The target is a four-helix bundle copper-binding protein from Planctomycetia, and the sequence used here may be just one domain of it. The site is a largely helical surface with a short loop at one edge, and the binder is a nanobody, numbered sequentially along its chain rather than by an antibody scheme. Every structure and binding effect described here is predicted by computation, not measured.

The target: MLGEKSNNACPKCCLECAAVCRLCVEAMTIDAKFANDYCRLCAQVCNWCAEECAAHDHDHCQKSAEACRRCAEACQSVAA

The starting nanobody: QVQLQESGGGTVQPGGSLKLSCSAAPESISSIDTMGWFRQAPGQEREFVAGIFWKLDYTYYADSVKGRFTISRDNAMNAVYLQMNSVKAEDTAVYYCAAKGAGGGARSSEYYAYWGQGTQVTVSS

Predicted complex (target, then binder):
Amino acid sequence: MLGEKSNNACPKCCLECAAVCRLCVEAMTIDAKFANDYCRLCAQVCNWCAEECAAHDHDHCQKSAEACRRCAEACQSVAA
Amino acid sequence: QVQLQESGGGTVQPGGSLKLSCSAAPESISSIDTMGWFRQAPGQEREFVAGIFWKLDYTYYADSVKGRFTISRDNAMNAVYLQMNSVKAEDTAVYYCAAKGAGGGARSSEYYAYWGQGTQVTVSS
């Protein structure tokens, strides 16, 4: 799963981004009471993770950055 | 303003299939996060059928249609489809395409700001 030669936060932040994104999306599909709060946090985490992954030129890091950006965009309208 | 247009409704026999389409104007698609299908039978409340998070390509369904209906999208056509297979009499309803921006809930109709005019699906022998 993790990229080789990685001395960066990308492998760990991708796990965090994936988990928060799953929480946010699933919360929205059930109209969860705190869905907006989860989405706000998700946008922060995934935007941070996208920047961490984009800083590395391994293919898996670039793919992770794209996934993080898509999730952050899906969450972004609820940011206060 | 997002404008949605449905097509593909009609009469189908039980066990049969039908494909509904919903298209949105290109300019309005950038503000849309989620599109979905709802349906309303006479005397009933409008109920959720299927939804898709546009940018994530993540789909979700009402339990009553899971395994029989498939929602999908076409990026080039700015369109969403509902493939209805193994239809039953209980699927008879007016089907509405709906859309919303990011965030909030995504199942109840109150979260969807934009609606098509509806297309009738009738399942009869």
């Amino acid at each position: 799963m993790l990229g080789e030669k990685s001395n960066n936060a990308c492998p760990k932040c991708c796990l965090e981004c994936a988990a928060v994104c799953r929480l946010c999306v699933e919360a929205m599909t059930i109209d969860a009471k705190f869905a907006n709060d989860y989405c706000r946090l998700c946008a922060q985490v995934c935007n941070w993770c996208a920047e961490e992954c984009a800083a590395h030129d391994h293919d898996h890091c670039q793919k992770s950055a794209e996934a993080c950006r898509r999730c952050a965009e899906a969450c972004q309208s609820v940011a206060a | 303003q997002v404008q949605l247009q449905e097509s593909g409704g009609g009469t189908v026999q039980p066990g049969g299939s039908l494909k509904l389409s919903c298209s949105a104007a290109p300019e309005s698609i950038s503000s849309i996060d989620t599109m979905g299908w709802f349906r309303q039978a006479p005397g009933q409340e409008r109920e959720f059928v299927a939804g898709i998070f546009w940018k994530l390509d993540y789909t979700y369904y009402a339990d009553s249609v899971k395994g029989r209906f498939t929602i999908s999208r076409d990026n080039a056509m700015n369109a969403v489809y509902l493939q209805m297979n193994s239809v039953k009499a209980e699927d008879t309803a007016v089907y509405y395409c709906a859309a919303k921006g990011a965030g909030g809930g995504a199942r109840s109709s109150e979260y969807y700001a934009y609606w098509g005019q509806g297309t009738q699906v009738t399942v009869s022998s």

At the outset, the binder's CDR2 covers the helices. F53 lies on the target's V25, M28 and T29, with Y58 on V25, Y60 on T29, and L56 on R70, C71 and A74. In CDR3, A106 bonds backbone to backbone with the target's M28, R107 bonds to the backbone of T29, and residues 106 to 108 all hydrogen-bond to D31.

The first step swaps A to V at position 102 and Y to F at position 111. In this variant, predicted recognition of the target is poorer. The binder's A102 normally rests on the target's S77, and Y111 on D31. The variant cannot be placed reliably, so the cost could lie in the branched valine, the missing hydroxyl, or both. Neither swap is kept.

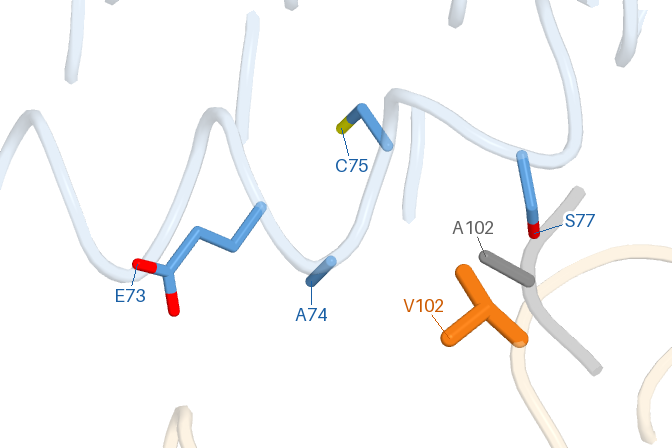
A to V at position 102 near the target's A74 and S77, with the old side chain gray, the new one orange and target residues blue. Dashes in these pictures mark polar contacts in a single prediction; some don't hold up in repeat predictions, and the text doesn't count them.

If T to I at position 34 is made, in CDR1, binding is predicted to be better. The threonine has no consistent contact, whereas isoleucine just reaches the target's M28 and V78. A longer, nonpolar side chain plausibly suits those greasy neighbours, light as the touch is. This becomes the best design so far.

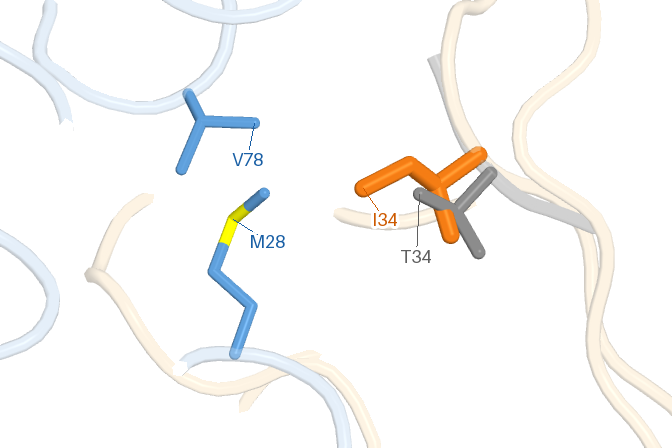
T to I at position 34, with the target's M28 and V78.

Predicted affinity after F to W at position 53 and K to W at position 100 stands far below that of the best design so far. The binder's F53 sits centrally on the target's V25, M28 and T29, while K100 grazes V78. No dependable pose emerges with the tryptophans. Crowding is a reasonable guess, but I can't pin it on either ring.

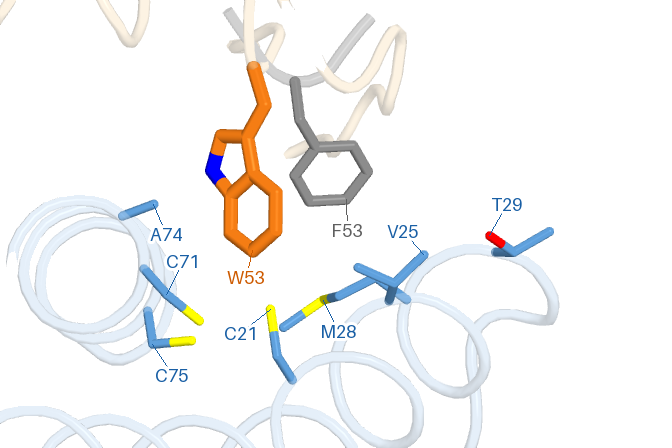
F to W at position 53, with target residues including V25, M28 and T29.

Upon swapping Y to V at position 60 and Y to F at position 111, the complex is expected to form much less readily. These tyrosines lie against the target's T29 and D31 respectively, and the variant has no trustworthy pose. Valine may be too short to reach T29. F111 has now appeared in two losing pairs, though never alone.

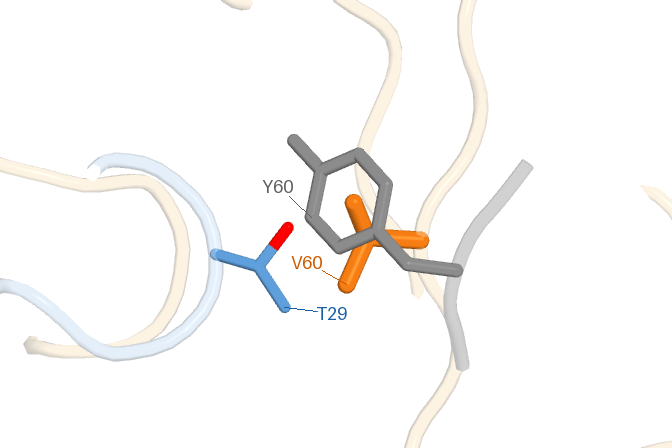
Y to V at position 60, with the target's T29.

The predicted effect of A to P at position 102 is that binding gets neither stronger nor weaker. With I34 in place, the alanine no longer holds a regular contact, and proline makes none either, although the binder's D33 slips off the target's A74. CDR3 seems to tolerate the stiffer residue, but the swap is not adopted here.

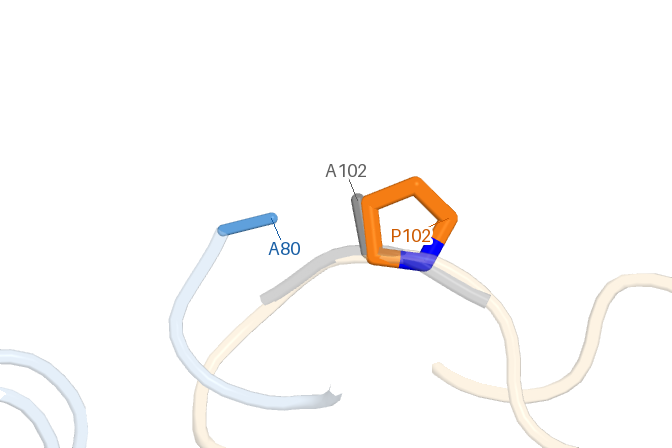
A to P at position 102, with the target's A80.

Under Y to R at position 58 and G to D at position 103, modelled affinity moves sharply downward. The binder's Y58 covers the target's V25, and G103 brushes N36 and V78. Each swap introduces a charge beside a nonpolar side chain, and aspartate also restricts a flexible backbone. Without a credible pose, both remain suspects.

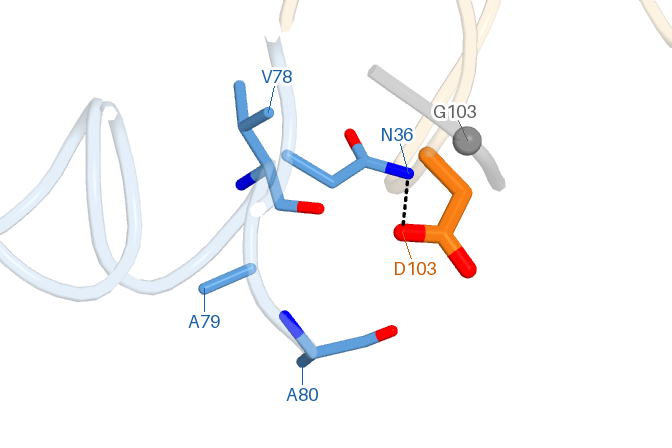
G to D at position 103, with the target's N36, V78, A79 and A80.

In the variant with A to Y at position 102 and Y to R at position 111, predicted recognition is much poorer. The new tyrosine packs against the target's M28, C39, A74, C75 and V78, but R111 fails to keep the old contact with D31, despite its complementary charge. The binder's D33 also leaves A74, and L56 leaves R70. My reading is that the large ring gains its contacts by unsettling the surrounding fit, though the arginine could matter as much.

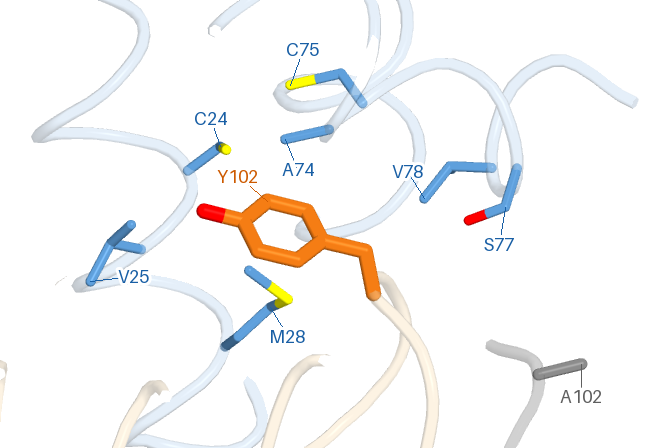
A to Y at position 102 among target residues including M28, A74, C75 and V78, with the old binder laid onto the new pose.

If L to R at position 56 and R to K at position 107 are made, binding is expected to be far poorer. The binder's L56 lies on the target's R70, C71 and A74, so an arginine there could meet a like charge. R107 bonds to the T29 backbone and to D31, and lysine might not reproduce the former bond. With the pose uncertain, these are only inferences.

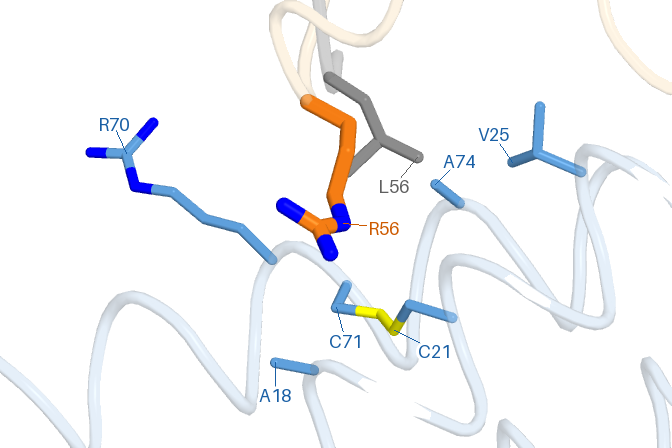
L to R at position 56, with target residues including R70, C71 and A74.

Computed affinity after F to S at position 53 and G to Y at position 103 falls well below that of the best design so far, and no convincing pose is found. Serine removes the ring covering the target's V25, M28 and T29, while tyrosine adds bulk where glycine skims N36 and V78. Position 53 may need a phenylalanine-sized group, but neither replacement has been tried alone.

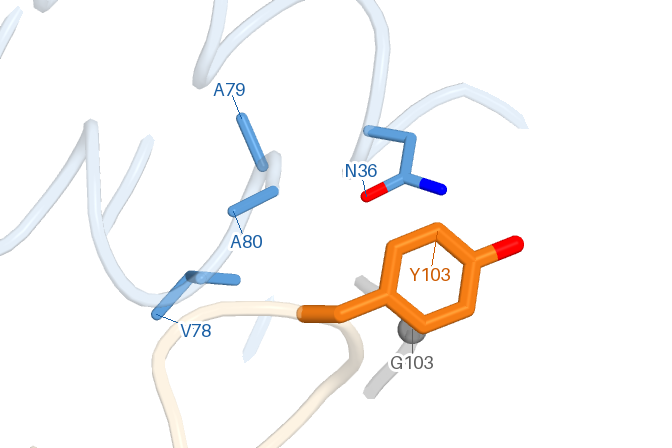
G to Y at position 103 near the target's N36 and V78, with the variant laid onto the earlier design's pose.

Upon swapping I to R at position 34 and Y to F at position 60, the complex is predicted to form far less readily. F60 still packs on the target's T29, now joined by the binder's Y58 and R107. However, R34 only grazes V78, and both it and A106 lose their side-chain contact with M28. A charge in this nonpolar spot seems the likelier culprit, although the swaps are not separated.

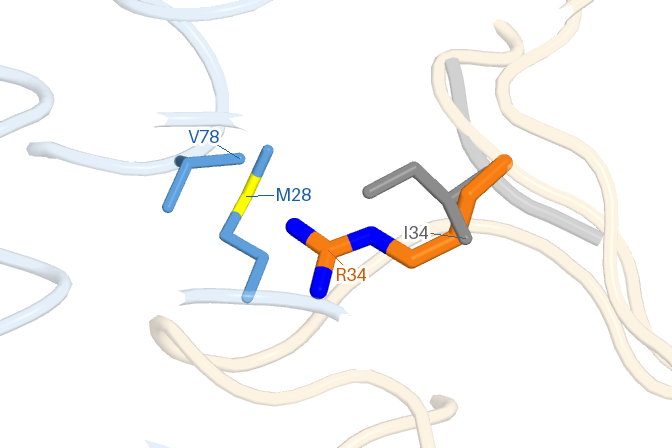
I to R at position 34, with the target's M28 and V78.

The effect of D to Y at position 33 and Y to V at position 58 is that predicted binding gets weaker. The binder's D33 packs on the target's A74 and hydrogen-bonds to S77. Tyrosine spreads across E73, A74 and S77 but gives up that bond, while V58 scarcely reaches V25. A new backbone bond between the binder's G103 and the target's V78 apparently does not compensate.

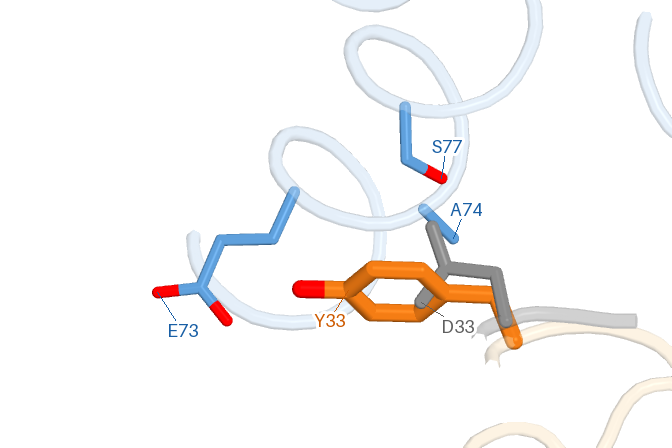
D to Y at position 33, with the target's E73, A74 and S77.

Under D to M at position 33 and G to N at position 105, expected affinity drops steeply, and the pose becomes unreliable. Methionine cannot replace the aspartate's bond to the target's S77. G105 passes close to M28 and D31, just ahead of the CDR3 backbone bonds, where a side chain may be hard to accommodate.

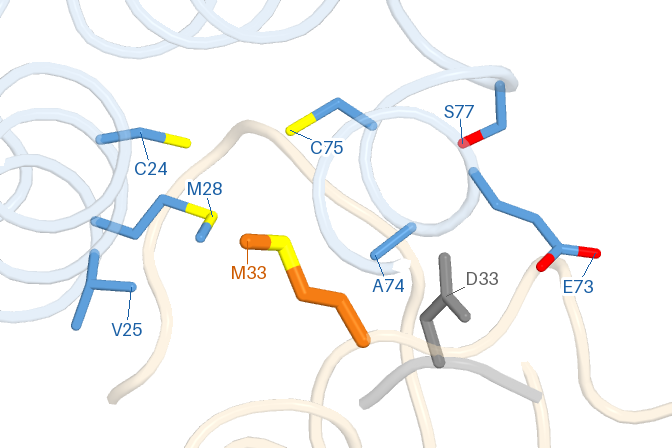
D to M at position 33, with target residues including E73, A74 and S77.

In the variant with Y to D at position 60 and A to M at position 106, predicted recognition is again far poorer, with no settled pose. Aspartate takes away the ring lying on the target's T29. The binder's A106 nestles against M28 while its backbone bonds to M28 and D31, so a long methionine could push those partners out of range.

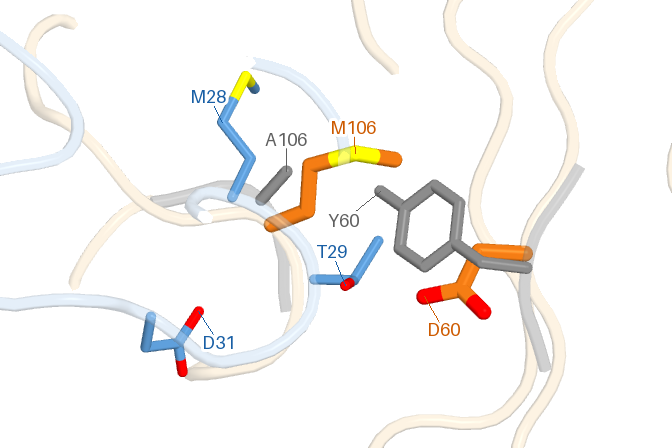
A to M at position 106 and Y to D at position 60, with the target's M28, T29 and D31.

If W to L at position 54 and A to P at position 102 are made, binding is predicted to be better. Neither position has a lasting contact before or after. Elsewhere, the binder's D33 shifts from the target's A74 to V78, and S108 loses its side-chain bond to D31. Proline alone was neutral, which points to leucine, by itself or together with proline, but the contacts do not explain the gain. Both swaps are carried forward.

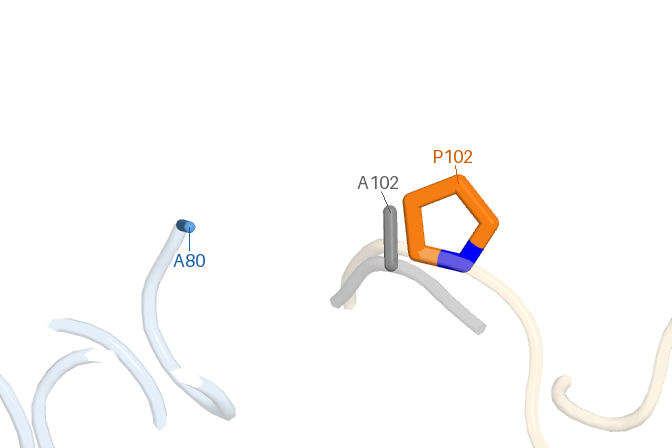
The step's A to P swap at position 102, with the target's A80.

Predicted affinity after D to N at position 33 and R to Y at position 107 stands about level with that of the best design so far. N33 keeps the aspartate's contacts with the target's S77 and V78 and adds a bond to the S77 backbone. Y107 trades the bond to T29 for packing, while its backbone still holds D31. Neither charge looks essential, unless the effects cancel. The pair is not kept.

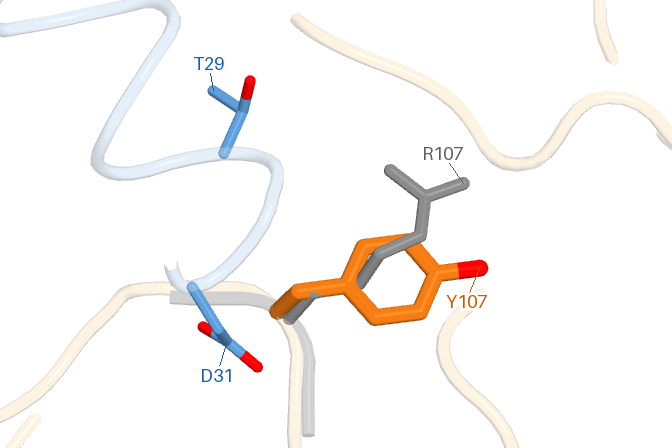
R to Y at position 107, with the target's T29 and D31.

Upon swapping D to S at position 33 and Y to N at position 58, the complex is expected to form more readily. S33 still packs on the target's S77 and V78, without the hydrogen bond, and N58 stays on V25. The binder's I34 and F53 now pack on V78 and K55 on E73, while K100 leaves M28. The smaller side chains may let the loops settle closer, and losing a negative charge near E73 could help. Both are kept, with the credit undivided.

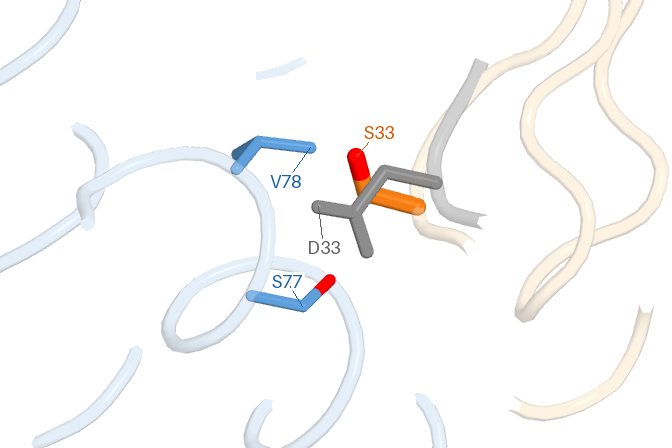
D to S at position 33, with the target's S77 and V78.

That design is the best overall, with a confidently modelled interface and predicted binding far better than at the start. It carries S33, I34, L54, N58 and P102.

Its sequence: QVQLQESGGGTVQPGGSLKLSCSAAPESISSISIMGWFRQAPGQEREFVAGIFLKLDNTYYADSVKGRFTISRDNAMNAVYLQMNSVKAEDTAVYYCAAKGPGGGARSSEYYAYWGQGTQVTVSS

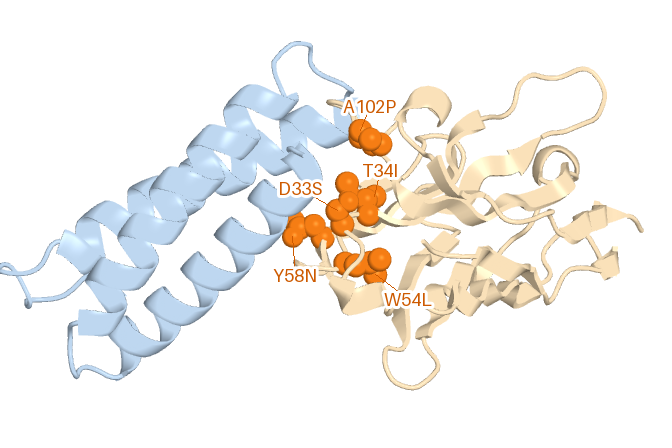
The whole final complex, with the target pale blue, the binder pale orange and the side chains that differ from the start as orange spheres.

For this target, the predictions favor nonpolar cover over V25, M28, T29 and V78, supplied by the binder's F53 and I34, with an aromatic ring at position 60 on T29 and L56 on A74. They favor a small polar residue at 33 against S77, asparagine at 58 on V25, and K55 forming a salt bridge with the target's E73. L54 with P102 also does well, without direct contact. In CDR3, the backbone of 106 to 108 should stay bonded to the target's M28 and D31, with Y111 alongside D31 and small residues at 103, 105 and 106. The things to avoid are new charges against the nonpolar patch and extra bulk at 33, 53 or the CDR3 tip, bearing in mind that these warnings all come from paired swaps.